Student: Which surface of the probable Fe(2+)-trafficking protein from Legionella pneumophila is this nanobody being fitted to?

The target sequence is: MSRTVFCCKLKQEAEGLEKQPFPGELGKKVFNEVSKQAWNMWLSHQTMLINEYRLNLIEARAREFLKEEMQKYFFGEGSDKPSGYKEIK

The starting nanobody is: ELQLVESGGGLVQAGGSLTVSCAASGFTIDEYLMGWSRQAPGKERELVAYISWQGLIKYEDTVKGRFTISRDNAKNTLYLQMNSLKPEDTAMYYCARADDERDGELYWGQGTQVTVSG

In silico complex, binder last:
Amino acid sequence: MSRTVFCCKLKQEAEGLEKQPFPGELGKKVFNEVSKQAWNMWLSHQTMLINEYRLNLIEARAREFLKEEMQKYFFGEGSDKPSGYKEIK
Amino acid sequence: ELQLVESGGGLVQAGGSLTVSCAASGFTIDEYLMGWSRQAPGKERELVAYISWQGLIKYEDTVKGRFTISRDNAKNTLYLQMNSLKPEDTAMYYCARADDERDGELYWGQGTQVTVSG
């Protein structure tokens, strides 16, 4: 069964995620305000960030960085793509 | 009670294959970043692979193409399939869960020994 949310990134109603993607307040906010399509856009952006910054996600600093970037991506005035995104191989 | 129990380690010849498992209890593995680390004698623990809560997978360069991380959410179990094993893969292998509520900390089990001879 699909659900619909008003997607904060796409600025329109769209199919939402089937469940909260990770625990905590940010996970709840994403579940309520981010569409499946926007989530997939973030996953691509996250992959670029991981590769560009050589992040090791076992480290808490790396996970905190990605959470901060996710907040900016969906809810802040942060960039949709950093300046280096177009140069990903 | 939060528990990570690794199993499936053993002695294997170079070029061989082995799958290690991590049975998790007390939490649901698809809600957390899960991974495998290893520690060889006299060396620091190093990341081998992880799978994020959304399914993003990353491998350490020296195991890429040889190792496959996966999870079975119905069994709440994490796996690491290791192929084309080399003597330098000899290590204690630890299942790890990220703890986003504690700065810099991982929760992991006691490990399972993998020894590659030859």
């Amino acid at each position: 069964m699909s659900r619909t949310v008003f997607c904060c990134k796409l600025k329109q109603e769209a199919e939402g995620l089937e469940k909260q993607p990770f625990p905590g307040e940010l996970g709840k906010k994403v579940f309520n305000e981010v569409s499946k399509q926007a989530w997939n856009m973030w996953l691509s952006h996250q992959t670029m960030l991981i590769n560009e910054y050589r992040l090791n996600l076992i480290e808490a600093r790396a996970r905190e960085f990605l959470k901060e970037e996710m907040q900016k991506y969906f809810f802040g005035e942060g960039s949709d793509k950093p300046s280096g995104y177009k140069e990903i191989k | 009670e939060l528990q990570l129990v690794e199993s499936g380690g053993g002695l294997v010849q170079a070029g061989g294959s082995l799958t290690v498992s991590c049975a998790a209890s007390g939490f649901t593995i698809d809600e957390y970043l899960m991974g495998w680390s290893r520690q060889a004698p006299g060396k620091e623990r190093e990341l081998v692979a992880y799978i994020s809560w959304q399914g993003l997978i990353k491998y350490e360069d020296t195991v890429k193409g040889r190792f496959t991380i996966s999870r079975d959410n119905a069994k709440n179990t994490l796996y690491l399939q290791m192929n084309s094993l080399k003597p330098e893969d000899t290590a204690m292998y630890y299942c790890a869960r990220a703890d986003d509520e504690r700065d810099g900390e991982l929760y992991w089990g006691q490990g399972t020994q993998v020894t590659v001879s030859g």

Tutor: The site takes in the target's loop from K19 to G24, a helical face bearing W39, L43 and Q46, a loop with L57 and I58, and the helix carrying R63 and K67. Numbering is sequential along each chain, not by an antibody scheme. Every structure and outcome here is computed, not measured.

Student: What is the verdict on E31D in the binder's CDR1: tighter, looser or the same?

Tutor: The same, with equally poor binding predicted. Aspartate keeps the negative charge on a shorter side chain, but neither version can be placed reliably on the target. The starting design remains our baseline, the best so far.

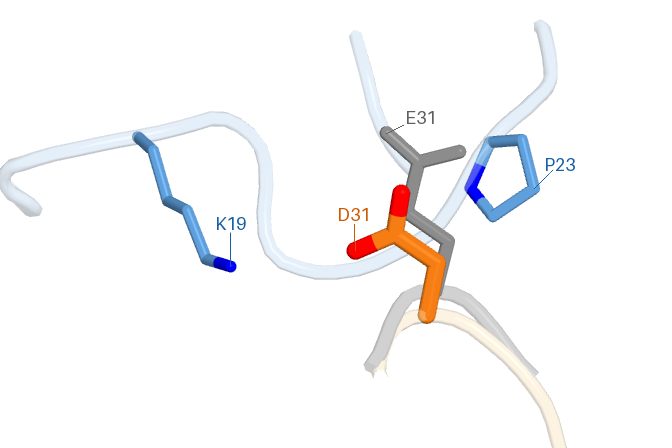
E31D, with the old side chain in gray, the new one in orange, and target K19 and P23 in blue. These views use one predicted model apiece and draw its polar contacts as dashes; only those that persist from model to model count as bonds in the text.

Student: Does E105D in CDR3 make the binder stick better?

Tutor: No, predicted binding stays just as poor. Shortening this acid also leaves the docking uncertain, so there are no trustworthy contacts to compare, and the baseline stands.

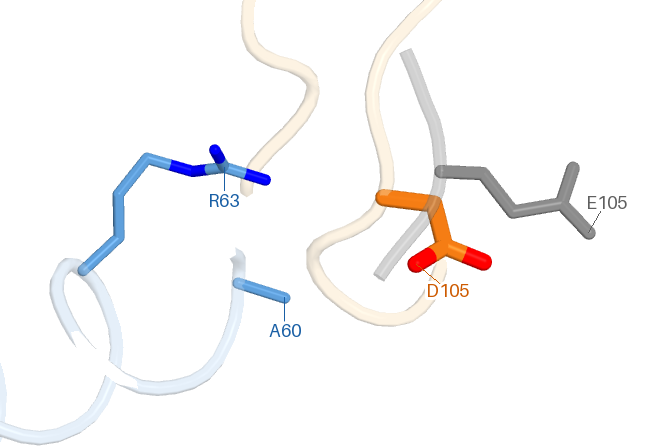
E105D, with target A60 and R63.

Student: Suppose E105K is introduced instead. Is binding predicted to drop?

Tutor: No, it is predicted to rise slightly. The glutamate version has no reliable placement, and the lysine finds no consistent partner on the target, so contacts don't explain the gain. Reversing one charge in a very acidic CDR3 might help indirectly. E105K joins the baseline.

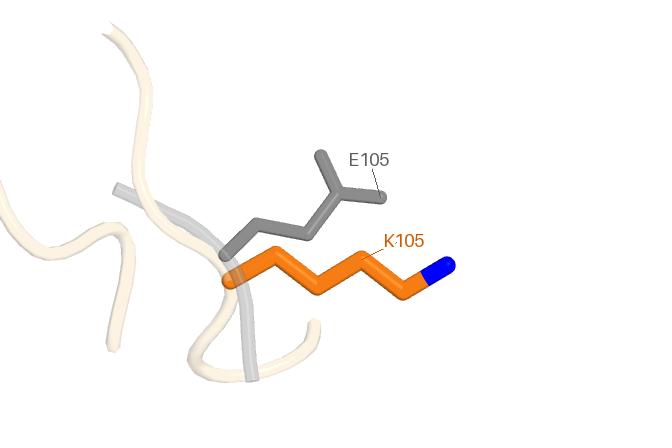
E105K, with no target residue near enough to draw.

Student: Is binding enhanced by L56I in CDR2?

Tutor: No, it is essentially unaltered in the prediction. Leucine grazes target Q46 and I50, while isoleucine, branching nearer the backbone, rests against both and against target L57. Elsewhere, binder E31 gains packing with target F22, and binder E101 loses it with target P23. These changes may cancel, and the baseline keeps leucine.

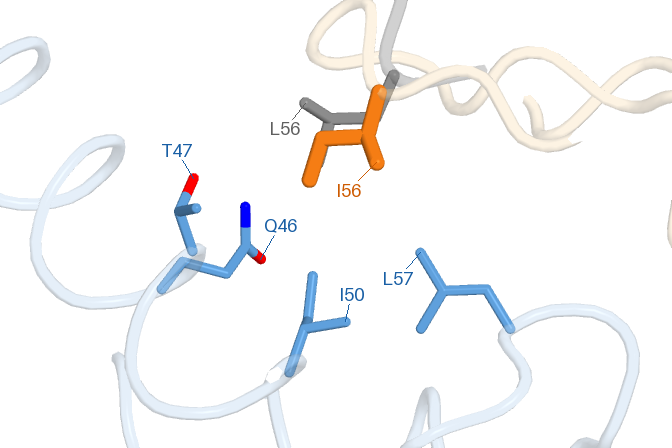
L56I, with target Q46, T47, I50 and L57.

Student: Would one expect the CDR3 variant D100H to bind less well than the baseline?

Tutor: Yes, weaker binding is expected. The aspartate lies against target R63 and forms a salt bridge with it; with histidine, the binder's placement becomes uncertain. A bulkier, mostly neutral ring is probably a poor substitute for that negative charge. D100 stays.

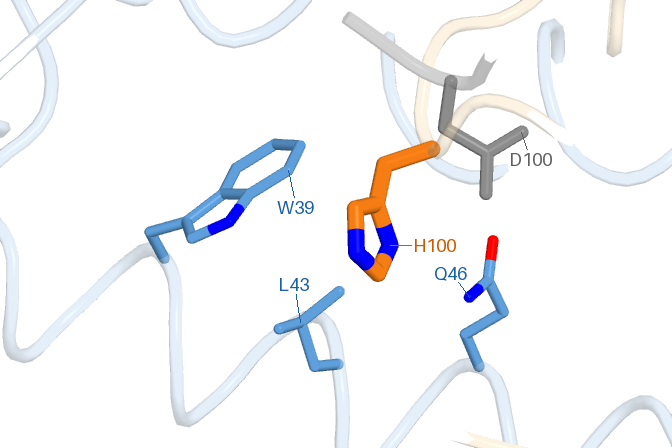
D100H, with the old binder laid onto the new pose, and target W39, L43 and Q46.

Student: True or false: the CDR2 variant W53F binds less tightly than the baseline.

Tutor: False; it is predicted to bind far more tightly. Both rings nestle against target P21, F22 and W39, so the partners alone don't explain the difference. Perhaps the smaller phenylalanine fits this hydrophobic patch more comfortably while still offering an aromatic face. W53F is carried forward alongside E105K.

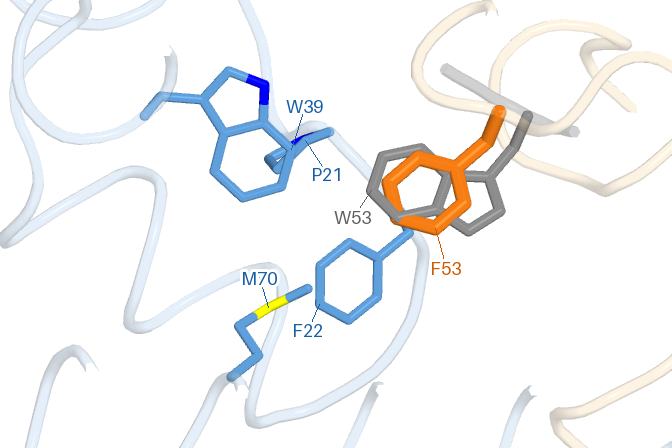
W53F, with target P21, F22, W39 and M70.

Student: How about L33V in CDR1: tighter, looser or the same?

Tutor: Much looser, by prediction. Leucine spans target L57 and R63, whereas the shorter valine keeps only L57. CDR1 also loses the salt bridge from its D30 to target K19 and the packing of its E31 and Y32 against target P23. New contacts, from binder Y50 to target L55 and N56 and from binder F53 to target L43, apparently cannot compensate. Leucine's reach may help seat the whole loop, and it stays.

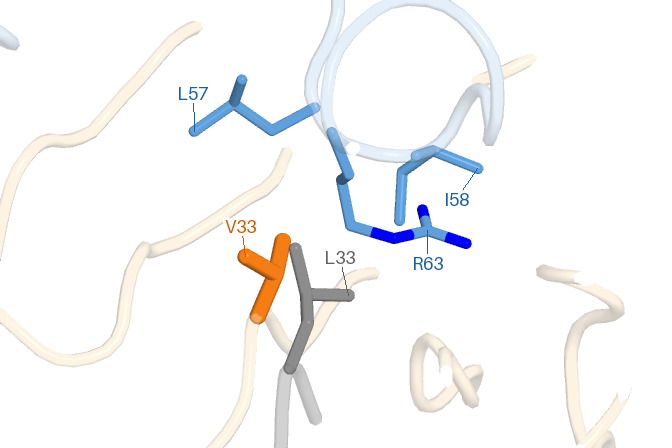
L33V, with target L57, I58 and R63.

Student: Does Y50M in CDR2 improve the binder's grip?

Tutor: No, it makes predicted binding far worse. Tyrosine both leans on target L57 and hydrogen-bonds to its backbone; with methionine, no dependable docking emerges. Methionine is hydrophobic but has neither the rigid ring nor the hydroxyl, and either loss could matter. The baseline keeps Y50.

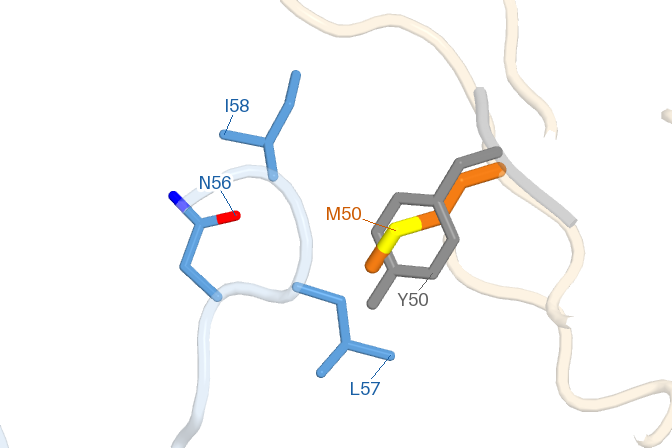
Y50M, with target N56, L57 and I58.

Student: Assume Q54D is made in CDR2. Is binding predicted to fall?

Tutor: No, it is predicted to rise. Glutamine touches target W39 and L43 and hydrogen-bonds to target Q46. Aspartate gives up W39 but keeps the rest. Its charged carboxylate may accept the hydrogen bond more strongly, or its shorter side chain may sit more easily beside binder F53. Q54D enters the baseline.

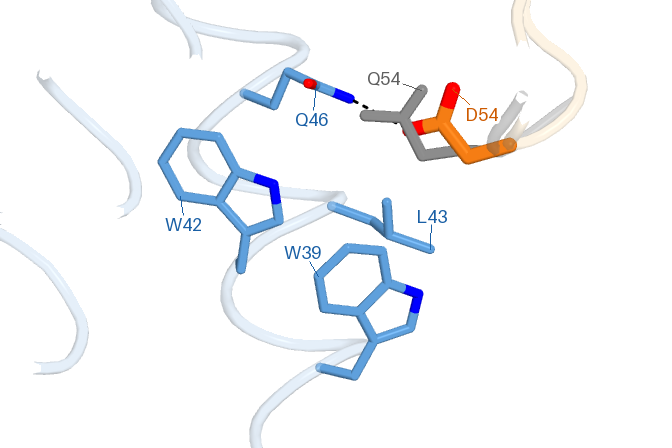
Q54D, with target W39, W42, L43 and Q46.

Student: Is binding enhanced by the Y50S substitution?

Tutor: No, it is predicted to be greatly diminished. In this baseline, tyrosine lies against target L57 and I58 and still bonds to the L57 backbone. With serine, the binder has no convincing placement. Serine has a hydroxyl but little reach, so together with methionine it suggests that the site needs the ring, perhaps with the hydroxyl at its tip. Y50 remains.

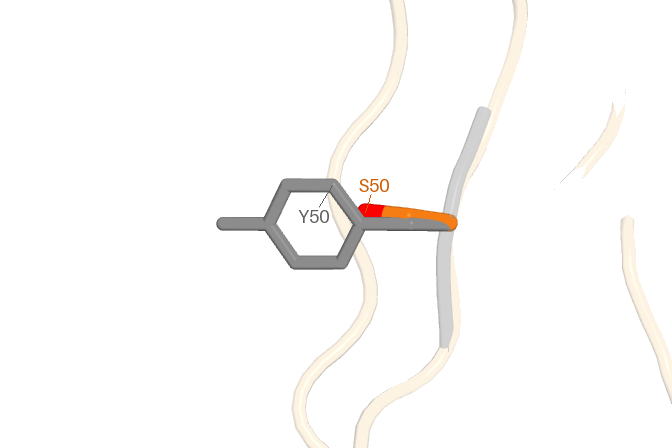
Y50S, with the old binder laid onto the new pose and no target residue near enough to draw.

Student: Would one anticipate weaker binding from F53W, which restores tryptophan now that binder D54 is present?

Tutor: Yes, far weaker binding is predicted. Tryptophan keeps target F22 and W39 but trades P21 for M70, while binder L33 picks up target I58. The larger ring seems to sit differently in the patch. Phenylalanine is favored with either neighbor at position 54, and it stays.

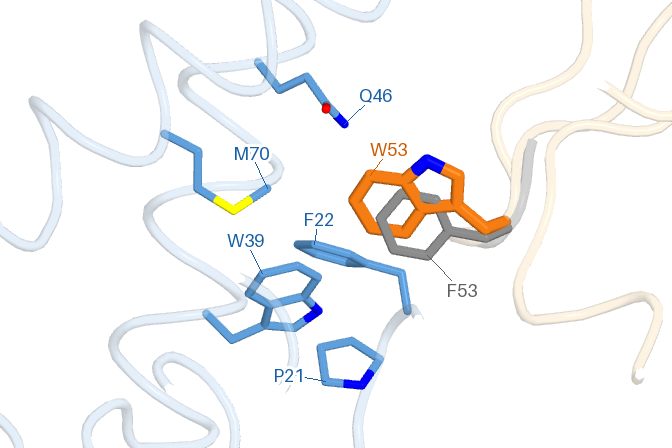
F53W, with target P21, F22, W39, Q46 and M70.

Student: True or false: the F53L variant binds less tightly than the baseline.

Tutor: True, far less tightly in the prediction. Leucine holds on to target F22 but loses P21 and W39. Binder L33 also parts from target R63, and binder Y50 from target I58, although binder E101 gains a hydrogen bond to the backbone of target G24. With tryptophan apparently too large and leucine too small or not flat enough, a single aromatic ring looks the best fit. F53 is retained.

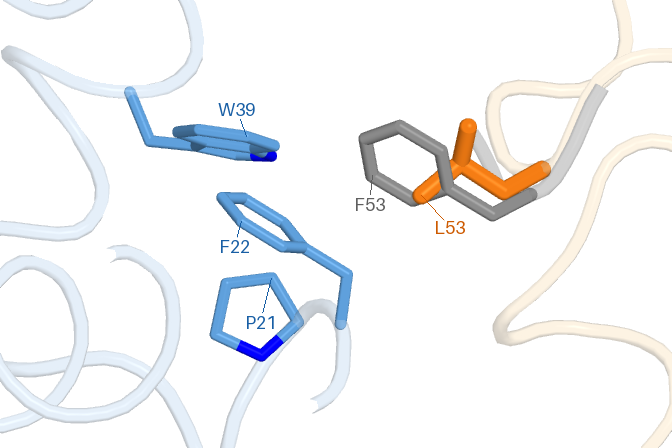
F53L, with target P21, F22 and W39.

Student: What is the verdict on E101D in CDR3?

Tutor: Much looser binding is predicted. Glutamate rests on target P23 and forms a salt bridge with target K67, whereas aspartate only brushes K67. Binder L33 and D100 also stop packing against target R63, and binder Y50 against target I58. The charge is unchanged, so the likely cause is the reach lost with one methylene group. The baseline keeps E101.

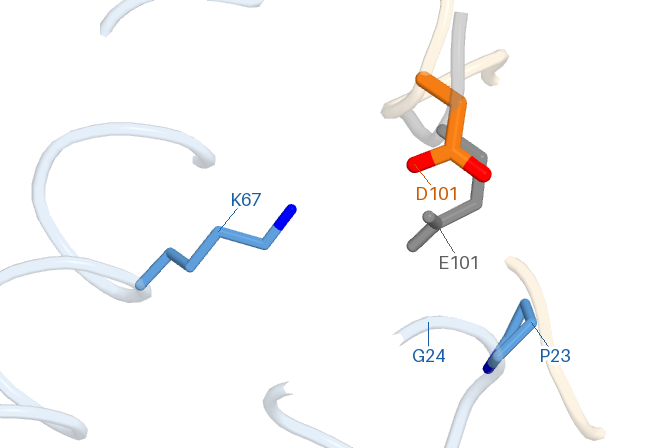
E101D, with target P23, G24 and K67.

Student: Does S52T in CDR2 make the binder stick better?

Tutor: No, predicted binding stays roughly where it is. Serine skims target L57, and threonine, with its extra methyl group, settles against it. That closer contact brings no evident benefit, perhaps because binder L33 and Y50 already cover that leucine. S52 stays.

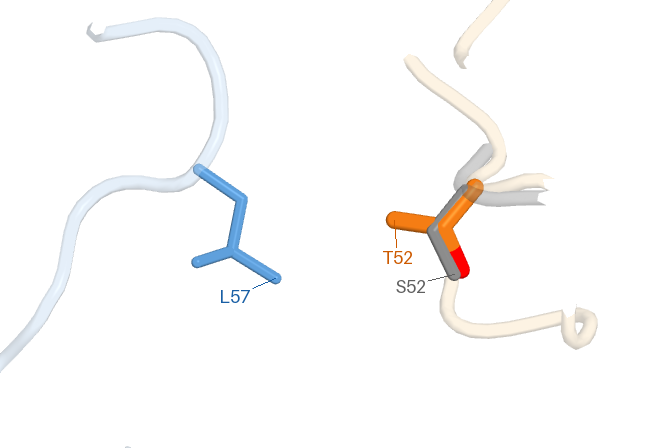
S52T, with target L57.

Student: Which design comes out best overall?

Tutor: The one combining W53F, Q54D and E105K. It is predicted to bind far better than the start, though its modelled interface is only moderately certain.

Its sequence is: ELQLVESGGGLVQAGGSLTVSCAASGFTIDEYLMGWSRQAPGKERELVAYISFDGLIKYEDTVKGRFTISRDNAKNTLYLQMNSLKPEDTAMYYCARADDERDGKLYWGQGTQVTVSG

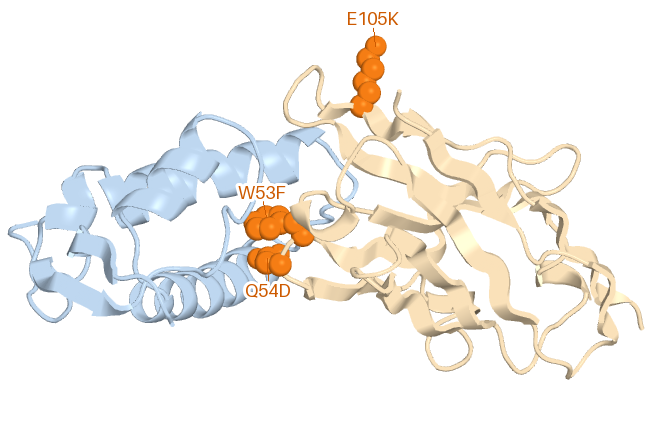
The final complex, with the target in pale blue, the binder in pale orange, and the side chains changed by W53F, Q54D and E105K as orange spheres.

Student: So what does this target want from a binder?

Tutor: The predictions favor a closely fitted hydrophobic center. That means phenylalanine at binder position 53 against target P21, F22 and W39, tyrosine at 50 against target L57 and I58 with a bond to the L57 backbone, and leucine at 33 spanning target L57 and R63.

Around that center they favor acids: aspartate at 54 for target Q46, aspartate at 100 for target R63, and the longer glutamate at 101 for target K67. Binder D30 also pairs with target K19, and binder L47 and L106 meet target I58, but no variant tests those positions.

Lysine at binder position 105 is slightly favored, while the conservative substitutions at 52 and 56 make little difference. The predictions argue against shortening the side chains at 33 or 101, putting histidine at 100, giving up the tyrosine at 50, or exchanging the phenylalanine at 53 for tryptophan or leucine.